# Case Study: Side-Chain Changes in a Minibinder for a Peptidase A2 Domain Protein

The target was a Peptidase A2 domain-containing protein from unclassified Lachnospiraceae.

Target sequence: MYSTSIKQNRCRVECIIVAEDIAVENFVVDTGAMYTCCNYLLVNDKLDETSLKDCETNCIGGLIEGDKVRFYKYALKQFTIGNIDLGEQSIWITFDQRVTDIILGMDILRQIMMIINPYNQQVHFCRNYIDYRTNFEPLLCEYN

Starting binder sequence: GPELVDEFEIEAENPNGRTLYLEVEVYKLPNTSLYAVVVLVRFSEDDPEPLFIDIFIVDDPEEEFEDVKEQVLDFLGN

Folding the sequences together gives this model.
Amino acid sequence: MYSTSIKQNRCRVECIIVAEDIAVENFVVDTGAMYTCCNYLLVNDKLDETSLKDCETNCIGGLIEGDKVRFYKYALKQFTIGNIDLGEQSIWITFDQRVTDIILGMDILRQIMMIINPYNQQVHFCRNYIDYRTNFEPLLCEYN
Amino acid sequence: GPELVDEFEIEAENPNGRTLYLEVEVYKLPNTSLYAVVVLVRFSEDDPEPLFIDIFIVDDPEEEFEDVKEQVLDFLGN
Repeated sequence: MYSTSIKQNRCRVECIIVAEDIAVENFVVDTGAMYTCCNYLLVNDKLDETSLKDCETNCIGGLIEGDKVRFYKYALKQFTIGNIDLGEQSIWITFDQRVTDIILGMDILRQIMMIINPYNQQVHFCRNYIDYRTNFEPLLCEYN
Repeated sequence: GPELVDEFEIEAENPNGRTLYLEVEVYKLPNTSLYAVVVLVRFSEDDPEPLFIDIFIVDDPEEEFEDVKEQVLDFLGN
């Protein structure tokens, strides 16, 4: 179980990303986002957009007011949320420099279990229901 | 340890019209006057496991449940 806090109405989680090199970044949890996405600089600052011309692509609205942003599906060797290793994942990267947010979306969040406690402004992540049940009684005893 | 004192299931719509499937468990917290309302959320009735779990600490679960439900629906609204 990995635990973090909500600050200023945002849940930021430390993620380890392996592409060319290892990056450790704070992703913003967004249950309203279908896609985990970031600027291309996070995965490879020497990457050329034309090298991705044959990759799966999508235009995503709602990130830049009144506009859609082109993203490319990019394969990672590893994605880790805190201490939870999810193995190989794909995320969506853009070359649009207006996009500065690093978003953890439902494409990855649906693979794990998220526990939200607004009383103490904590968020917990579990691998699965068994991991949740193992930590359930200790978790509830912390609220006494 | 915490004692399960109530358990029920409901369907509810969030503000954006998405149906959520809520399993609710109510626990009495030992040596306190408090309860934990645990809301296990599925986006599909057929999902074998919940995706989100919301935990609320309340004084009176029957009186406070509608507020708890509204908070869950608002948090998970798209």

Structures and outcomes alike were computed; every change in binding described here is a prediction, not a measurement.

## Step 1: Y27P + T32Q + F75L

The starting design served as the first running best. In it, the binder's Tyr27, on strand 2, lay against target Phe136 and Leu140. Thr32, in a loop, touched target Asn144, and Phe75, on helix 1, rested on target Ile116. These three mutations were made together.

The predicted change in binding was a decrease, so the starting design was retained. Pro27 and Gln32 made no lasting contact with the target, and Leu75 only grazed Thr31 and Ile116. The loss of aromatic surface at positions 27 and 75 may have contributed, but the mutations were not separated.

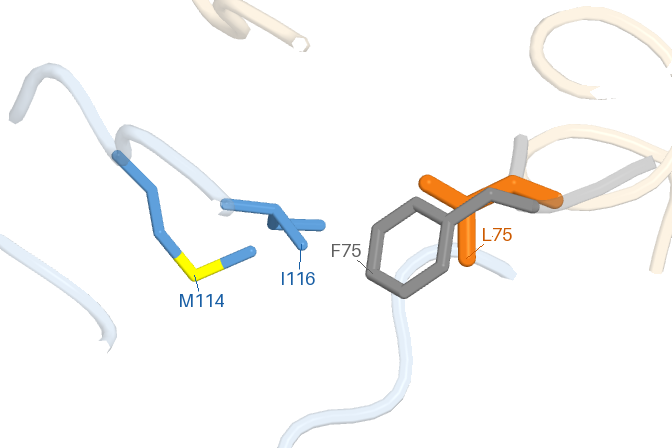
Close-up of F75L, with the old side chain in gray, the new one in orange, and target residues Met114 and Ile116 in blue. The close-ups each come from a single predicted structure, whose polar contacts are dashed; only those that persist from model to model count as bonds in the text.

## Step 2: Y27L + I53Y + F56I

Tyr27 was changed again, this time to leucine. Binder Ile53, in the middle of strand 4, sat among target Met113, Ile115 and Tyr132, while its backbone paired with that of target Met114 and Ile116. Phe56, farther along the strand, touched target Pro118.

Judged against the running best, the trio was predicted to confer greatly diminished binding, and it was set aside. The model gave no reliable bound arrangement, so no new contacts can be described. Tyrosine is larger and more polar than isoleucine and may have suited position 53 poorly, but the combination leaves this unproven.

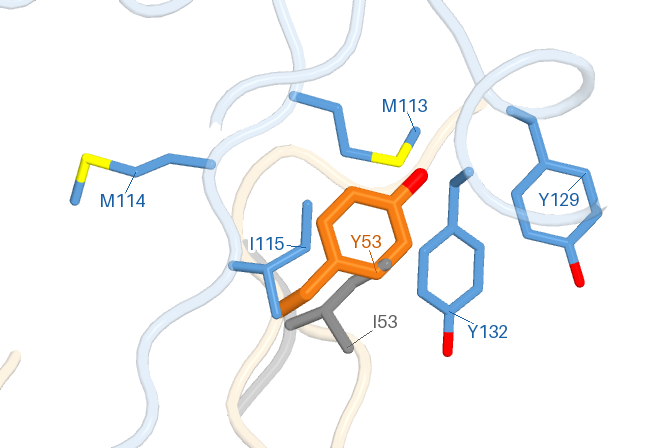
Close-up of I53Y laid onto the earlier design's pose, with target residues Met113, Met114, Ile115, Tyr129 and Tyr132.

## Step 3: A36E + E49K + I57M

Binder Ala36, on strand 3, was a small contact against target Leu140. Glu49, in a loop, lay against target Tyr129, and Ile57, on strand 4, touched target Tyr119 and Tyr143.

The thing to know about this combination is that it was predicted to weaken the interaction severely. The starting design remained the running best. Again the bound arrangement could not be trusted, leaving no dependable new contacts. One plausible factor is A36E, which would put a charged side chain where a small apolar one had met a leucine; the test did not isolate it.

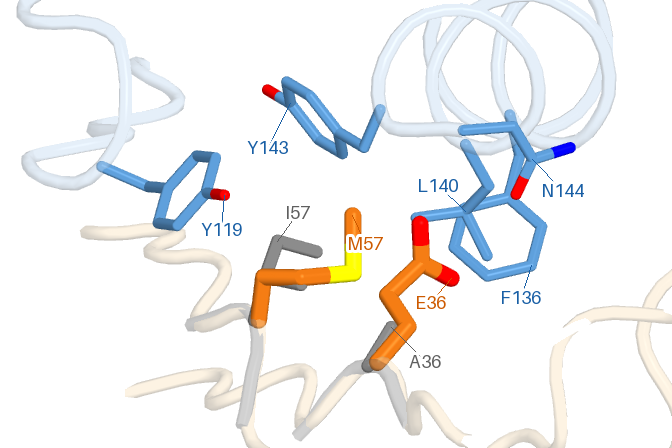
Close-up of I57M and A36E laid onto the earlier design's pose, with target residues Tyr119, Phe136, Leu140, Tyr143 and Asn144.

## Step 4: I53W + I57M + F75Y

This set returned to three contact positions: Ile53 among Met113, Ile115 and Tyr132 of the target, Ile57 against Tyr119 and Tyr143, and Phe75 against Ile116.

The predicted change in binding was a large decrease, and none of the mutations was kept. No trustworthy complex emerged from which to read new contacts. Tryptophan is much bulkier than isoleucine, so crowding at position 53 is a reasonable suspicion, though the other two changes came with it.

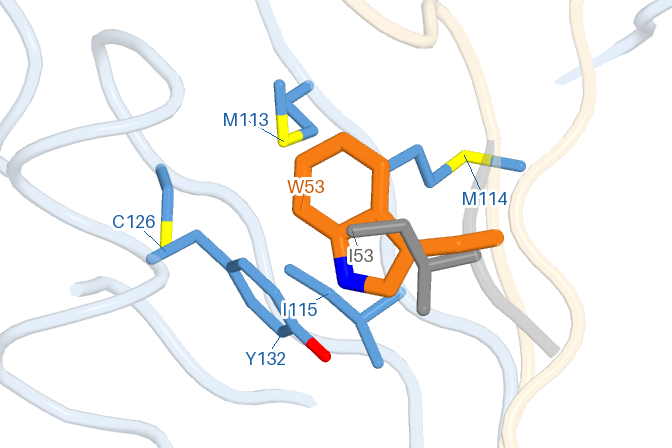
Close-up of I53W laid onto the earlier design's pose, with target residues Met113, Met114, Ile115, Cys126 and Tyr132.

## Step 5: V38I + D46K + L76F

Binder Val38, on strand 3, packed against target Phe136. Asp46, in a loop, had no lasting target contact, and Leu76, on helix 1, only brushed target Thr31.

Judged against the running best, this set was predicted to confer improved binding. All three mutations were carried forward. Ile38 lightly touched Tyr132, Phe136 and Leu140, Lys46 still met nothing on the target, and Phe76 made slight contact with Thr31 and Ile116. Tyr27 meanwhile lost its contact with Leu140. These modest shifts do not clearly explain the gain, and no single mutation can claim it.

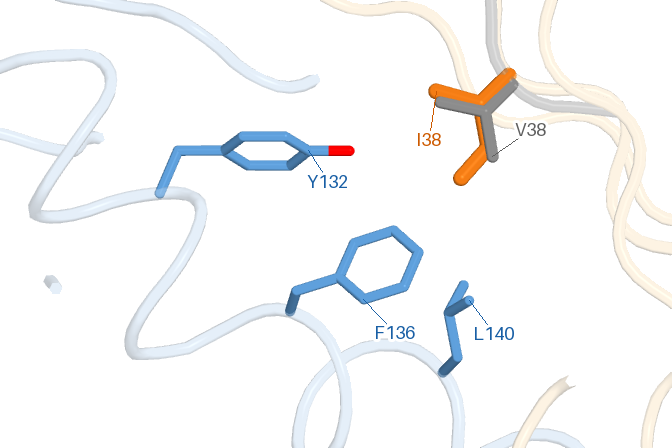
Close-up of V38I, with target residues Tyr132, Phe136 and Leu140.

## Step 6: D54F

Binder Asp54, on strand 4, lay near target Ile116 but made only slight contact with it. Phenylalanine replaced its negative charge with a large apolar ring.

The thing to know about D54F is that it was predicted to strengthen the interaction, and it joined the running best. Phe54 packed against Ile116, as did neighboring Phe52, and the Glu49 side chain gained a hydrogen bond to the backbone of target Tyr129. The likely reason is that an apolar ring suits an isoleucine better than a charged carboxylate does.

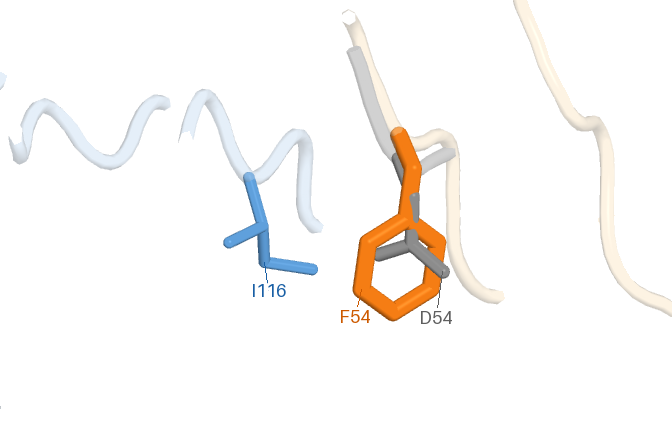
Close-up of D54F, with target residue Ile116.

## Step 7: E49R

In the updated running best, binder Glu49 both packed on target Tyr129 and hydrogen-bonded to its backbone. Arginine reversed the charge and lengthened the side chain.

The predicted change in binding was essentially none, so Glu49 stayed. Arg49 instead hydrogen-bonded to the backbone of target Arg110, Gln111 and Ile112 and packed on Met113. Leu40 lost its contact with Tyr129, while Phe76 gained one with Thr31. One set of polar contacts probably compensated for the other.

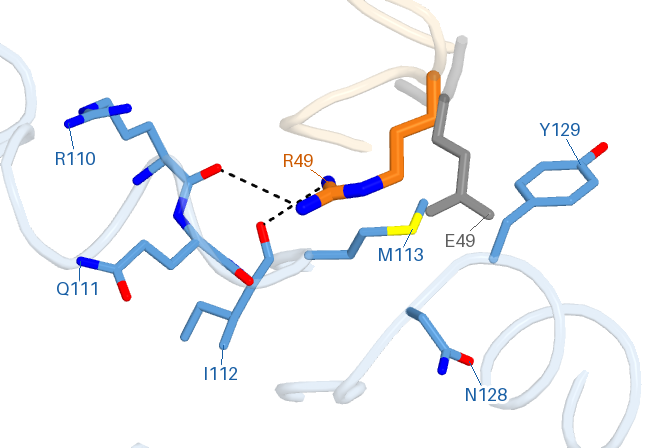
Close-up of E49R, with target residues Arg110, Gln111, Ile112, Met113, Asn128 and Tyr129.

## Step 8: L40W

Binder Leu40, on strand 3, packed against target Tyr129. Tryptophan kept the position apolar but added considerable bulk.

Judged against the running best, L40W was predicted to confer far weaker binding, and Leu40 was restored. Trp40 touched both Tyr129 and Tyr132, yet Glu49 lost its hydrogen bond to Tyr129 and Pro50 lost its packing there. The larger ring probably disturbed its surroundings more than its added contact could repay.

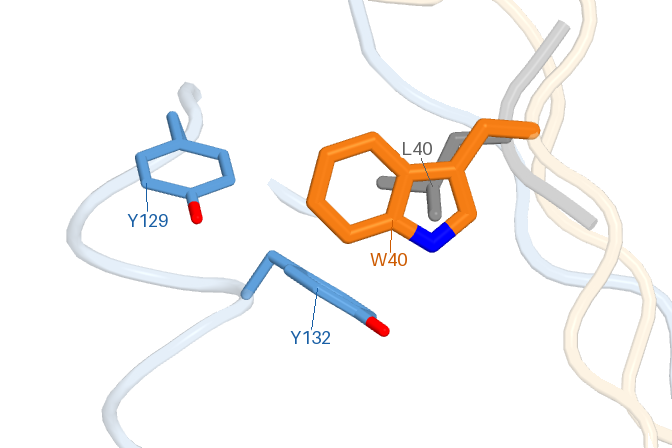
Close-up of L40W, with target residues Tyr129 and Tyr132.

## Step 9: S33D + Y35D + E45K

Binder Ser33 and Glu45, both in loops, and Tyr35, on strand 3, had no lasting contact with the target.

The thing to know about this trio is that it was predicted to leave the interaction about as it was. The running best did not change. Asp33, Asp35 and Lys45 also stayed clear of the target, which fits the flat result.

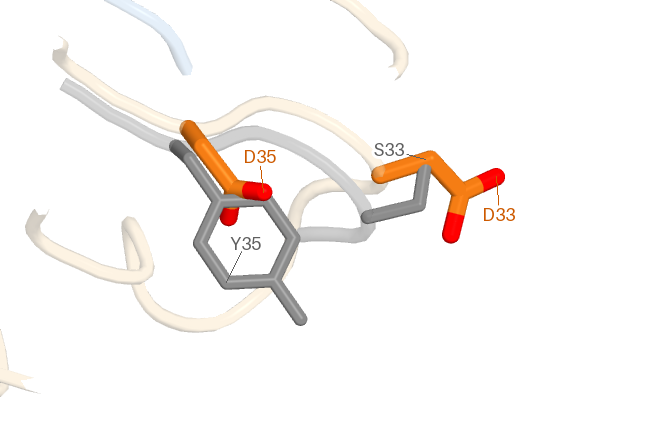
Close-up of S33D and Y35D, with no target residue close enough to be drawn.

## Step 10: F56I

Phe56, previously changed only in company, was now tested alone. Its ring, on strand 4, packed on target Pro118.

The predicted change in binding was negligible, and Phe56 was kept. Ile56 made no steady target contact, so the packing on Pro118 appears to have contributed little.

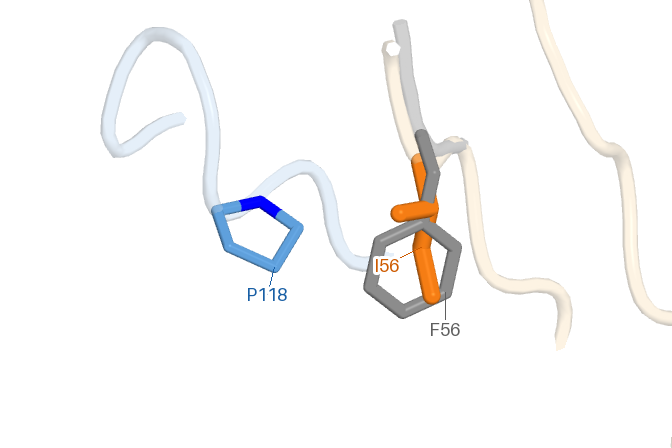
Close-up of F56I, with target residue Pro118.

## Step 11: F76L

This mutation returned helix position 76 to its original leucine. Phe76 had only skimmed target Thr31.

Judged against the running best, F76L was predicted to confer no appreciable change, and Phe76 remained. Leu76 touched Thr31 just as lightly, while binder Asn78 gained a contact with target Gly32. With so little contact in either form, the ring probably mattered little here.

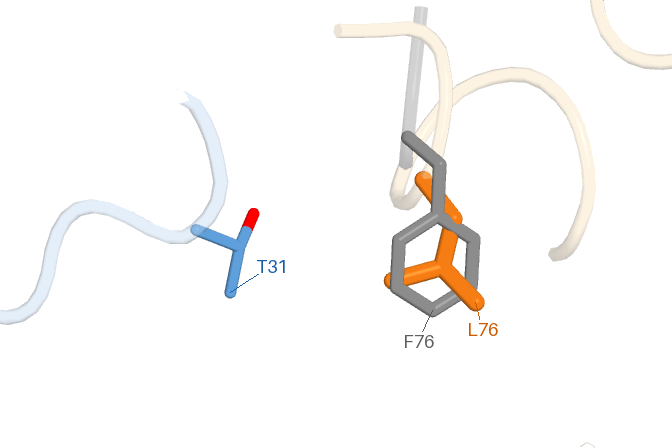
Close-up of F76L, with target residue Thr31.

## Step 12: P2M + L29Q + E49M

Binder Pro2 packed on target Phe136, Glu137 and Leu140. Leu29, in a loop, touched Leu140 and Tyr143, and Glu49 kept its packing and hydrogen bond at Tyr129.

The thing to know about this combination is that it was predicted to leave binding about the same; it was not adopted. Met2 packed on Leu140 and Cys141. The Gln29 side chain hydrogen-bonded to the backbone of Leu140 and Tyr143, while Met49 kept only the packing on Tyr129. Binder Glu25 also came near Glu137, a pairing of like charges. Gains and losses may have balanced, but the set does not reveal each share.

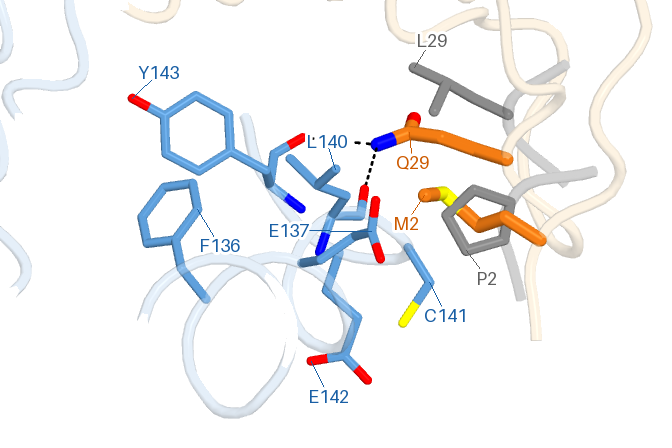
Close-up of L29Q and P2M, with target residues Phe136, Glu137, Leu140, Cys141, Glu142 and Tyr143.

## Step 13: F75Q

Binder Phe75 now packed on target Thr31 and Ile116. Glutamine exchanged its ring for a polar amide.

The predicted change in binding was close to zero, and Phe75 stayed. Gln75 hydrogen-bonded to Thr31 through both its backbone and its side chain, but Phe52 lost its contact with Ile116. Polar contact with the threonine probably offset the lost apolar packing.

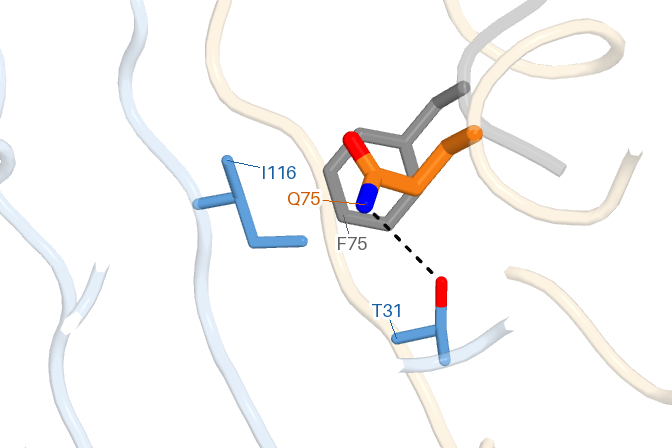
Close-up of F75Q, with target residues Thr31 and Ile116.

## Step 14: Y27W + E49P + I57M

Tyr27 packed on target Phe136, Glu49 held Tyr129 by packing and a hydrogen bond, and Ile57 lay against Tyr119 and Tyr143.

Judged against the running best, the trio was predicted to confer diminished binding and was rejected. Trp27 still met Phe136, Pro49 packed on Tyr129 without the hydrogen bond, and Met57 kept only Tyr143. Nearby, Leu29, Thr32 and Leu40 each lost a target contact. The contacts do not show which mutation was responsible.

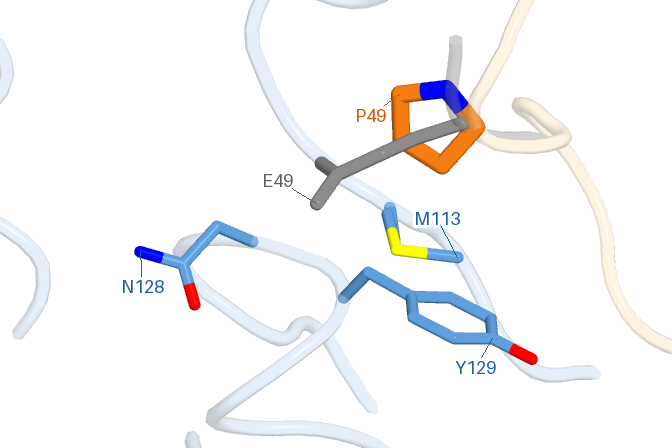
Close-up of E49P, with target residues Met113, Asn128 and Tyr129.

## Step 15: I38A + I53V + I57M

Ile38 made light contact with target Tyr132, Phe136 and Leu140. Ile53 and Ile57 kept their established places on strand 4.

The thing to know about this set is that it was predicted to leave the interaction nearly unaltered, and the running best stood. Ala38 packed on Phe136. Val53 kept its backbone hydrogen bonds and its packing on Ile115 and Tyr132, but lost Met113. Met57 held Tyr143 alone, and Glu25 formed a salt bridge with target Arg133. Valine's similar apolar character probably helped position 53 tolerate the change.

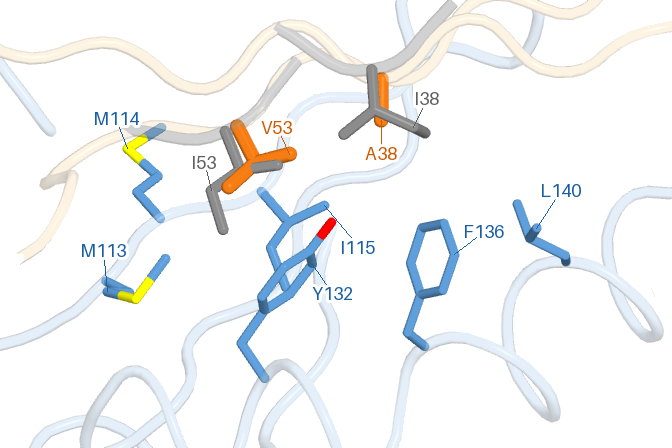
Close-up of I53V and I38A, with target residues Met113, Met114, Ile115, Tyr132, Phe136 and Leu140.

## Step 16: I38V + I53V + I57Y

The same three positions were changed again, with valine at 38 and 53 and tyrosine at 57.

The predicted change in binding was again about none, and no mutation was carried forward. Val38 lightly touched Tyr132 and Leu140, and Val53 behaved as before. Tyr57 packed on Tyr119, Leu140, Glu142 and Tyr143, and its side chain hydrogen-bonded to the backbone of Leu139, Leu140 and Glu142. Losses elsewhere, including Leu40's contact with Tyr129, may have offset these additions.

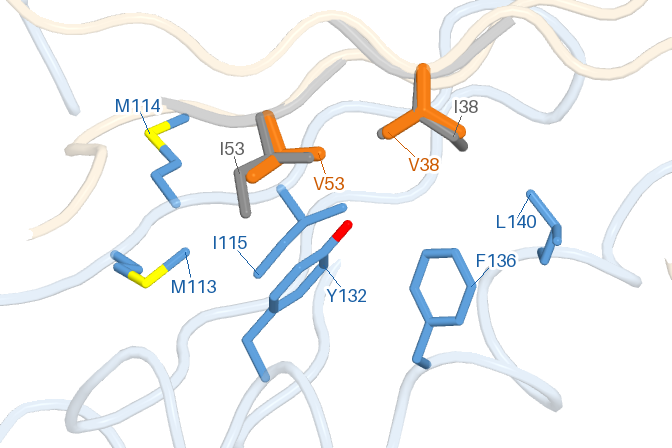
Close-up of I53V and I38V, with target residues Met113, Met114, Ile115, Tyr132, Phe136 and Leu140.

## The Final Design

The best design overall was the one reached at D54F, which also carried V38I, D46K and L76F. It was predicted to bind far better than the starting design.

Final binder sequence: GPELVDEFEIEAENPNGRTLYLEVEVYKLPNTSLYAVIVLVRFSEKDPEPLFIFIFIVDDPEEEFEDVKEQVLDFFGN

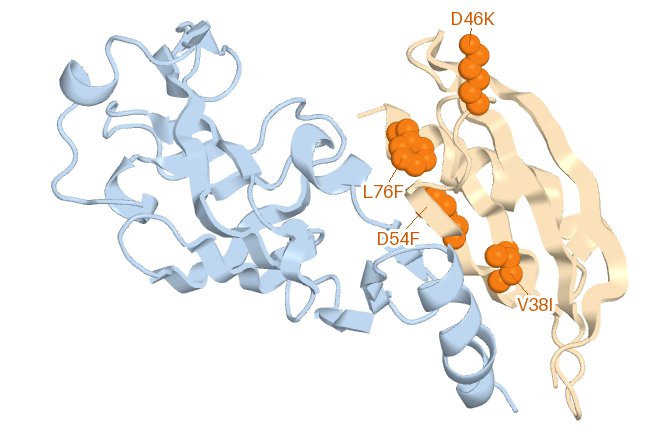
The whole final complex, with the target in pale blue, the binder in pale orange, and side chains that differ from the start as orange spheres.

## What This Target Wants from a Binder

The predictions favor a binder whose strand 4 pairs with the target's strand at Met114 and Ile116, through the backbones of residues 51, 53 and 55. Position 53 favors a compact aliphatic side chain: valine was tolerated alongside other changes, whereas both sets introducing a large aromatic were far worse. Position 54 gives the clearest lesson, since an apolar ring facing target Ile116 was favored over aspartate.

On strand 3, position 40 favors leucine against Tyr129, and tryptophan should be avoided. A small apolar residue at 36 is the cautious choice, because glutamate appeared in a far worse set. Tyrosine is likewise prudent at 27: each set that replaced it did worse, though never by that change alone.

Other positions are more forgiving. Position 49 accepted arginine alone and methionine in a set, but the sets with lysine or proline fared worse. Position 75 accepted glutamine, which can hydrogen-bond to Thr31. Positions 38 and 57 tolerated several apolar or aromatic side chains in combination, and the ring at 56 proved dispensable. The predictions therefore favor protecting the central strand and its close apolar packing first, and judging a new contact by what it costs its neighbors.